# Reading a nanobody's interface with a surface-adhesin E family protein

The target is a surface-adhesin E family protein from Acidovorax, and the binder is a 126-residue nanobody. Every structure and binding effect here comes from a prediction model, not a laboratory test.

Target sequence: MWLTITGDPQSATTDTVEVDATSAMAFESMRMVKLRVNRARPRTGFDGNPYQSYYSTAIVDCTEQKAWHRTLSLFEMPLWRGKMRIADSTEGEGREVSFAEMASNPRDRLIKAACAIALRGS

Starting nanobody: QVQLQESGGGLVQAGGSLRLSCAASGNISSLLLLGWYRQAPGKERELVASIVRDDFTYYADSVKGRFTISRDNAKNTVYLQMNSLKPEDTAVYYCAALKSVGNRIVEVIPKNFDYWGQGTQVTVSS

Structure prediction before any mutation:
């Protein structure tokens, strides 16, 4: 079940961040959560190539208030369509989760939502 | 080293259903992505559906809403449930996988896949 942190998940032209709390895993101060992001306009990825939407499994450190992408699936088109490329960070430094040029502190809201996931509660 | 073996293909009438299976001989929990490609005679191989290690799924527009990809890690098997089949779905279907190599980015295109099955024929008659 996708929880909308910001945006409109039906709109190709709206910056949207959603998190799937039902698949989240928690361990001490860490959370592993799935998120999906749509960008209103094309962005340049960390690899220099364009994307407009992505899926991610992110690691959130609730003590340090930081988040990284563990697995990142980038799409050229909005709404998770078009050519896809995948980055895997299982053995290295992951890319920091960032929402450049989005309104309303979506990063802080994502971290707050992830860190609200209860240990041993479900 | 992972070996992939498809099964479940066959002849079916339009509007029917088939379920393809892709059994892996190795440890699929370390694979980054598994997917189904198809190739009709005279056409290029096209991605049909894929499932990432974290269970995110992708579907080609031509099959969205009709096909469902799923994974059973305990059985080392990936499935493609194909409903509402059309003659245009006639093709050889291939299971393929990307291994996880860490700290790189890879396009999901046929030349980048590390493992391929032999293919299974699906024929949809009117």
């Amino acid at each position: 079940m996708w929880l909308t942190i910001t945006g409109d998940p039906q709109s190709a032209t709206t910056d949207t961040v959603e998190v799937d709390a039902t698949s989240a895993m928690a361990f001490e101060s860490m959370r592993m959560v799935k998120l999906r992001v749509n960008r209103a306009r094309p962005r340049t990825g960390f690899d220099g190539n364009p994307y407009q939407s992505y899926y991610s499994t992110a690691i959130v450190d609730c003590t340090e208030q930081k988040a990284w992408h563990r697995t990142l699936s980038l799409f050229e088109m909005p709404l998770w369509r078009g050519k896809m490329r995948i980055a895997d960070s299982t053995e290295g430094e992951g890319r920091e989760v960032s929402f450049a040029e989005m309104a309303s502190n979506p990063r802080d809201r994502l971290i707050k939502a992830a860190c609200a996931i209860a240990l041993r509660g479900s | 080293q992972v070996q992939l073996q498809e099964s479940g293909g066959g002849l079916v009438q339009a509007g029917g259903s088939l379920r393809l299976s892709c059994a892996a001989s190795g440890n699929i929990s370390s694979l980054l992505l598994l997917g189904w490609y198809r190739q009709a005679p005279g056409k290029e191989r096209e991605l049909v559906a894929s499932i990432v290690r974290d269970d995110f799924t992708y579907y080609a527009d031509s099959v969205k809403g009709r096909f469902t990809i799923s994974r059973d890690n305990a059985k080392n098997t990936v499935y493609l449930q194909m409903n509402s089949l059309k003659p245009e779905d006639t093709a050889v279907y291939y299971c393929a996988a990307l291994k996880s190599v860490g700290n790189r980015i890879v396009e999901v295109i046929p030349k980048n896949f590390d493992y391929w099955g032999q293919g299974t024929q699906v024929t949809v008659s009117s």

Numbering is sequential along each chain, not by an antibody scheme. The nanobody's CDR3 loop lies along a target strand: Asn103, Val106 and Val108 form backbone hydrogen bonds with target Asp88, Ile86 and Met84, respectively, while Ile105 reaches target Phe46. In CDR2, Arg53 forms a salt bridge with target Asp88, and Phe56 rests against target Trp2, Lys34, Tyr55 and Ser56. Each round edits the parent sequence, the best design so far.

## CDR2 and its CDR3 neighbours

Problem 1. Do Phe56 to Met and Gly102 to Arg leave binding intact?

Solution. Yes, and they improve predicted binding, so both enter the parent sequence. Met56 keeps target Lys34 and Tyr55 but gives up Trp2 and Ser56, while binder Asp55 gains a backbone hydrogen bond to that lysine. Arg102 only grazes the target. Flexible methionine may let CDR2 settle better, though neither edit is tested alone.

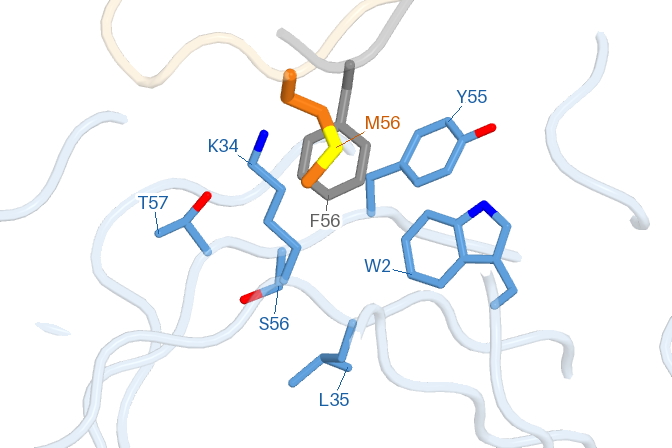
Phe56 to Met near target Trp2, Lys34 and Tyr55, with the old side chain gray, the new one orange and target residues blue. These views use one predicted model apiece and draw its polar contacts as dashes; the description keeps to bonds found in a majority of the models.

Problem 2. Do Arg53 to Lys and Leu98 to Trp raise, lower or preserve binding?

Solution. They lower predicted binding sharply. Lys53 retains the salt bridge to target Asp88, and Trp98 leans on target Ile86, but hydrogen bonds vanish from binder Asp54 to target Thr57 and binder Ser100 to target Asp88. The bulky indole may displace both loops.

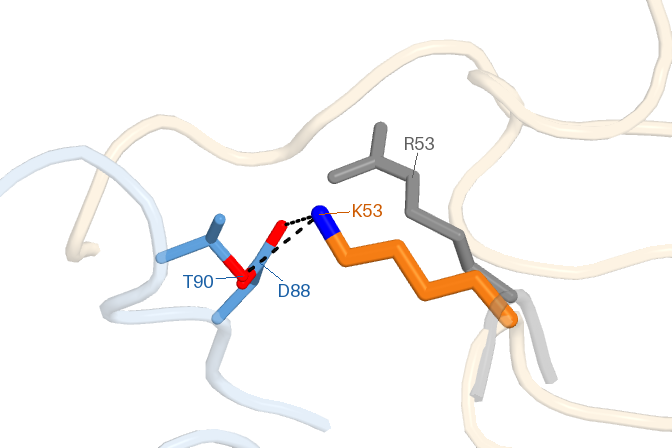
Arg53 to Lys beside target Asp88 and Thr90.

Problem 3. Would Val52 to Trp with Leu98 to Trp help or hurt the interaction?

Solution. Hurt, and badly, in the model. Trp52 extends from target Ile86 to Thr71 and Ser73, but Trp98 finds no stable partner, and binder Ser100 again loses target Asp88. Both rounds with Trp98 fare poorly, which casts suspicion on it without isolating it.

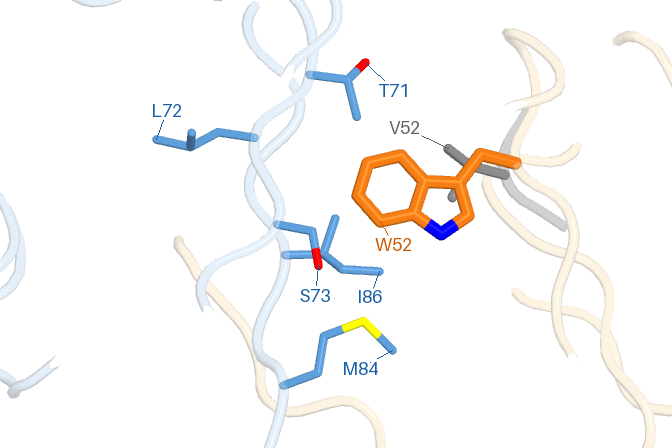
Val52 to Trp near target Thr71, Ser73 and Ile86.

Problem 4. Does binding stay intact with Met56 to Glu and Val106 to Tyr?

Solution. No, predicted binding is impaired. Glu56 stops packing against target Lys34 despite their opposite charges, and binder Asp55 loses its bond there. Tyr106 keeps the backbone pairing with target Ile86, but binder Ile105 slips off that residue. Either disturbance could be responsible.

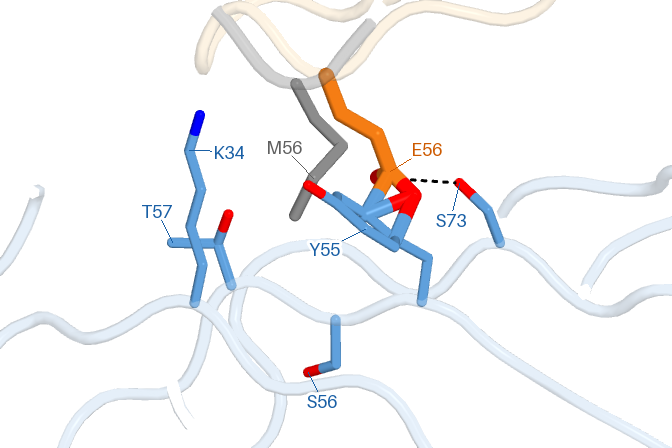
Met56 to Glu near target Lys34 and Tyr55.

Problem 5. Is binding raised, lowered or preserved by Tyr58 to Arg and Arg104 to Tyr?

Solution. Lowered, the model predicts. Arg58 still lies against target Phe75, adding contact with target Met84 and a hydrogen bond to the backbone of target Gly82. Binder position 104 remains peripheral. These contacts do not explain the decline.

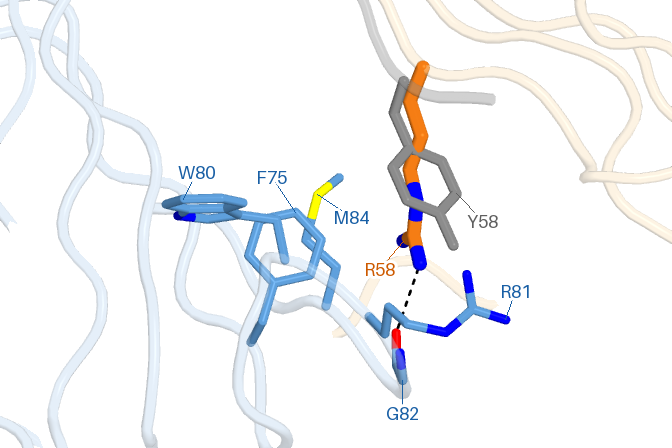
Tyr58 to Arg near target Phe75, Gly82 and Met84.

Problem 6. Would Ser50 to Tyr and Asp54 to Glu help or hurt?

Solution. Neither, really: computed binding is similar, and the parent sequence stays. Tyr50 settles against target Met84. Glu54 gains a salt bridge with target Arg70 and packing with target Met32, but loses the hydrogen bond to target Thr57. Gains and losses may cancel.

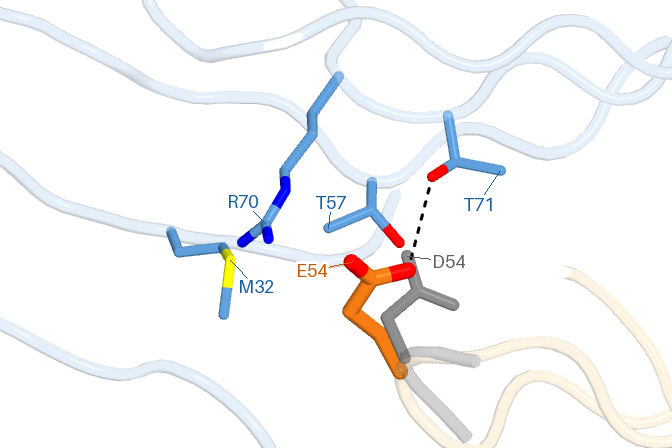
Asp54 to Glu among target Met32, Thr57, Arg70 and Thr71.

## The paired strand and its surroundings

Problem 7. Do Val106 to Asn and Glu107 to Met leave binding intact?

Solution. No, predicted binding is severely impaired. The model cannot place this variant reliably, so its contacts are unknown. In the parent sequence, Val106 pairs with target Ile86, while Glu107 hardly meets the target. Valine favors an extended strand more than asparagine does, so weakened pairing is a plausible cause.

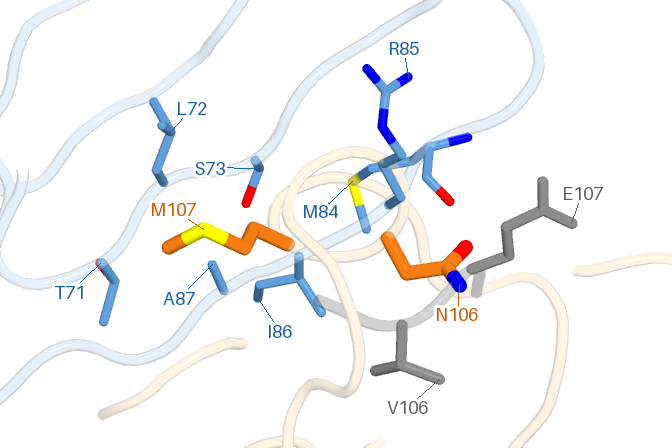
Val106 to Asn and Glu107 to Met, laid onto the parent's pose near target Met84, Arg85 and Ile86.

Problem 8. Do Thr57 to Ile and Asn103 to Lys in the nanobody raise, lower or preserve binding?

Solution. They preserve predicted binding and are not retained. Either residue at 57 only brushes target Tyr55. Asn103 has little contact with target Asp88 in this parent, as does its replacement, so little seems to be at stake.

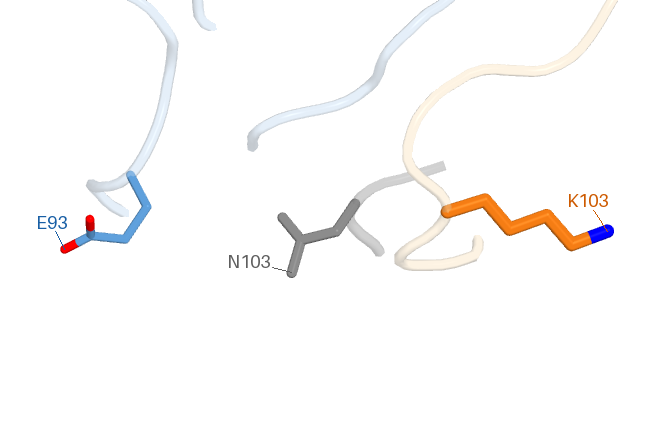
Asn103 to Lys near target Glu93.

Problem 9. Would Arg104 to Tyr and Ile105 to Leu help or hurt?

Solution. Neither, by prediction, so the parent sequence stands. Leu105 keeps isoleucine's partners and adds target Leu74, while Tyr104 stays marginal. Binder Asp54 and Asp55 lose hydrogen bonds to target Thr71 and Lys34, perhaps offsetting the extra packing.

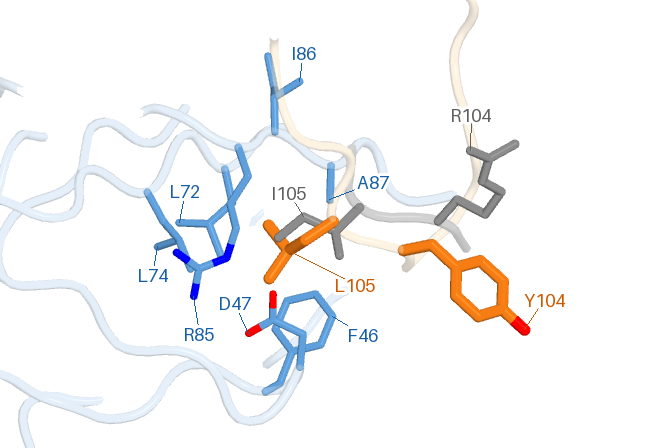
Ile105 to Leu and Arg104 to Tyr near target Phe46, Leu74 and Ile86.

Problem 10. Is binding left intact by Met56 to Asp and Glu107 to Val?

Solution. No, modelled binding weakens. Asp56 trades packing against target Lys34 and Tyr55 for a salt bridge to that lysine, and binder Asp55 loses its backbone bond. Val107 picks up target Lys83 and Arg85. A salt bridge must pay for stripping water from its charges, so it may be a poor substitute for methionine's packing.

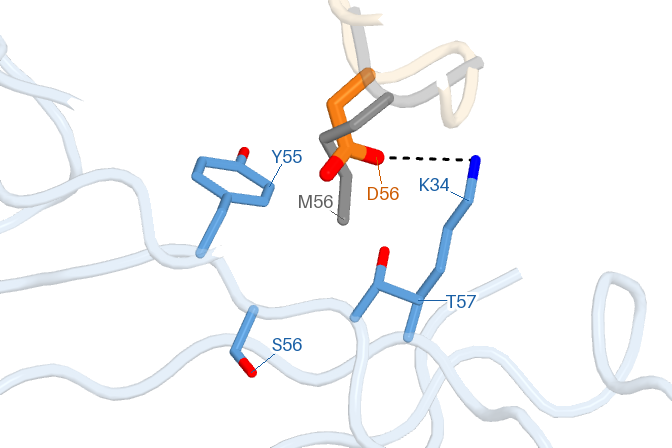
Met56 to Asp near target Lys34 and Tyr55.

Problem 11. Does binding rise, fall or hold with Leu33 to Phe and Asn103 to Pro?

Solution. It is predicted to fall. Phe33, in CDR1, presses against target Met84 and Ile86, which leucine only skims, while Pro103 loses a faint contact with target Asp88. Proline restricts the backbone and lacks an amide hydrogen, which may suit this loop poorly, though the contacts give no clear cause.

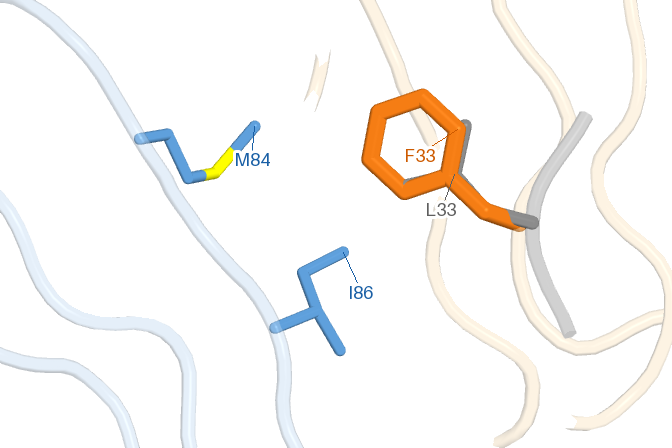
Leu33 to Phe beside target Met84 and Ile86.

## Around target Asp88 and along the strand

Problem 12. Would Arg102 to Asn with Ile105 to Leu help or hurt?

Solution. Help, the model says, and both edits carry forward. Where arginine is loosely engaged, Asn102 hydrogen-bonds to target Thr90 and the backbone of Thr90 and Glu91. Leu105 again reaches target Leu74. The CDR2 bonds lost in round 9 go here too, so the difference plausibly involves Asn102, although that round also changes binder position 104.

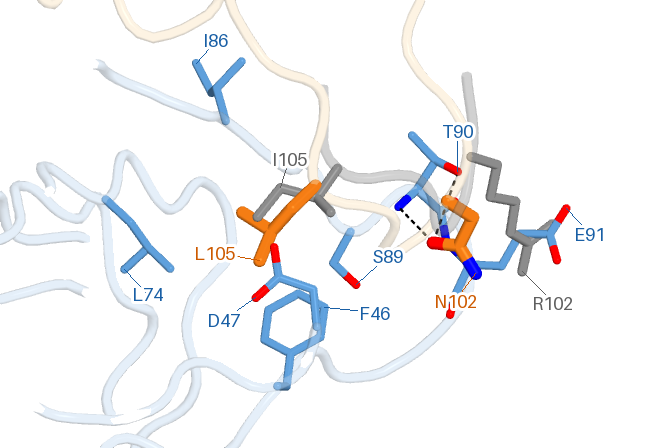
Ile105 to Leu and Arg102 to Asn with target Phe46, Leu74, Thr90 and Glu91.

Problem 13. Do Arg53 to Asn and Val101 to Thr leave binding intact?

Solution. Yes, and predicted binding improves, so both join the parent sequence. Asn53 gives up the salt bridge to target Asp88. Thr101, shaped like valine but bearing a hydroxyl, now hydrogen-bonds to that aspartate's side chain and backbone and rests on target Ala87. Binder Asn102 also bonds to target Asp88, releasing the backbone of Thr90 and Glu91. This network may outweigh the lost charge pair.

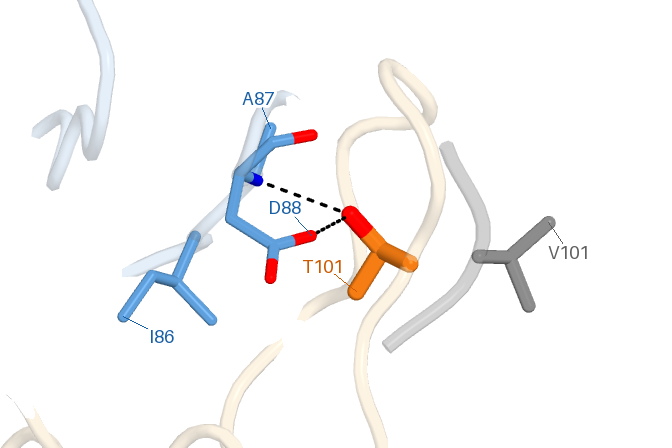
Val101 to Thr beside target Ile86, Ala87 and Asp88.

Problem 14. Do Met56 to Asn and Leu105 to Ile raise, lower or preserve binding?

Solution. They lower computed binding. Asn56 loses packing with target Lys34, Ile105 loses target Leu74, Ile86 and Ala87, and binder Tyr58 lets go of target Tyr55 and Ser73. Thinner packing at either site could account for it.

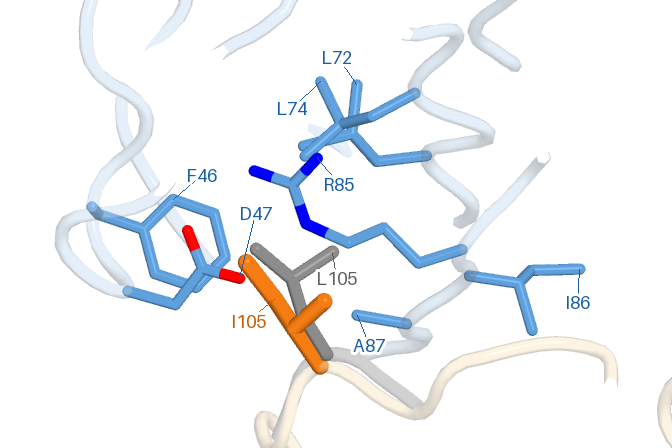
Leu105 to Ile near target Phe46, Leu74, Ile86 and Ala87.

Problem 15. Would Asp55 to Val and Val108 to Leu help or hurt?

Solution. They are expected to hurt. Val55 packs against target Lys34, but neighbouring binder Asp54 loses its bonds to target Lys34 and Thr57. Leu108 holds the backbone pairing with target Met84 yet loses target Ile86, suggesting that the longer side chain fits less well.

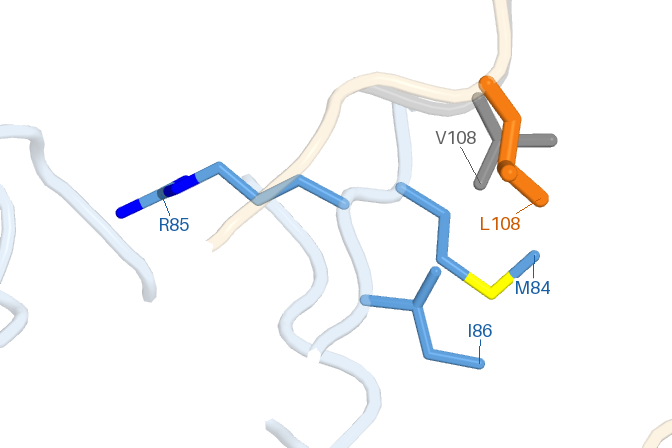
Val108 to Leu beside target Met84, Arg85 and Ile86.

Problem 16. Does binding stay intact with Thr101 to Asn and Asn102 to Glu?

Solution. No, it is predicted to weaken. Asn101 still forms hydrogen bonds but no longer packs against target Ala87. Glu102 bonds extensively, yet brings negative charge close to target Asp88 and Glu91. Repulsion may outweigh the added contacts.

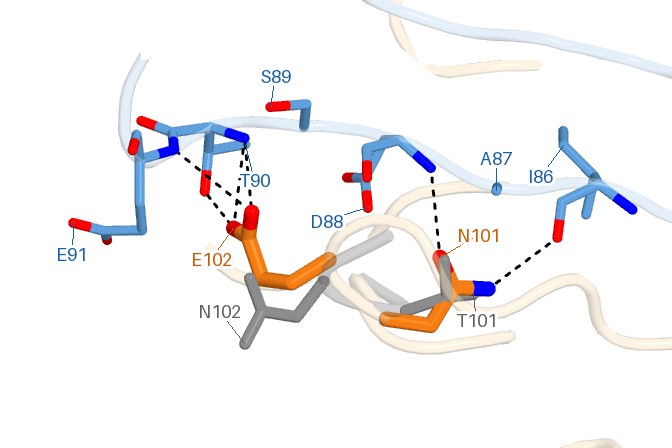
Asn102 to Glu and Thr101 to Asn near target Ala87, Asp88, Thr90 and Glu91.

## The whole interface

The best design comes from round 13 and is predicted to bind far better than the start, with a confidently modelled interface. It carries Arg53 to Asn, Phe56 to Met, Val101 to Thr, Gly102 to Asn (by way of Arg) and Ile105 to Leu.

Final nanobody: QVQLQESGGGLVQAGGSLRLSCAASGNISSLLLLGWYRQAPGKERELVASIVNDDMTYYADSVKGRFTISRDNAKNTVYLQMNSLKPEDTAVYYCAALKSTNNRLVEVIPKNFDYWGQGTQVTVSS

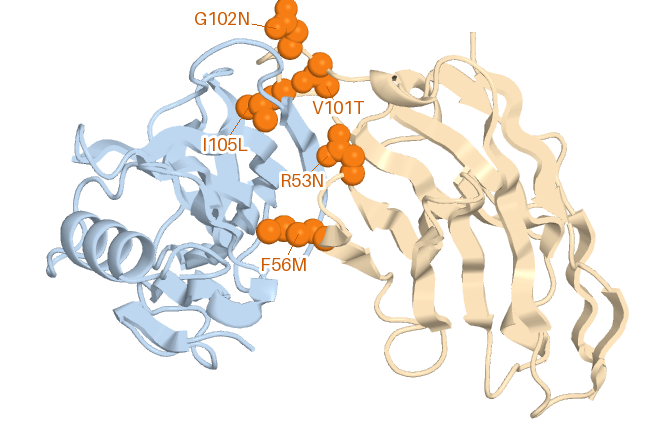
The final complex, with the target pale blue, the binder pale orange and side chains that differ from the start as orange spheres.

What, then, does this target want? The predictions favor a CDR3 that pairs with the backbone of target Met84, Ile86 and Asp88, with compact valines at binder positions 106 and 108 and a leucine at 105 reaching target Phe46 and Leu74. Around target Asp88, they favor small, neutral hydrogen-bonding residues: Ser100, Thr101, Asn102 and Asn103. In CDR2, they favor flexible, nonpolar Met56 against target Lys34 and Tyr55, supported by the hydrogen bonds of binder Asp54 and the aromatic packing of binder Tyr58.

Because the edits come in pairs, the warnings are tentative. The predictions disfavor tryptophan at binder position 98, acidic or short polar residues at 56, negative charge at 102, proline at 103, and the tested replacements for the strand's valines. Added contact alone is a poor guide, especially when it costs existing hydrogen bonds or packing.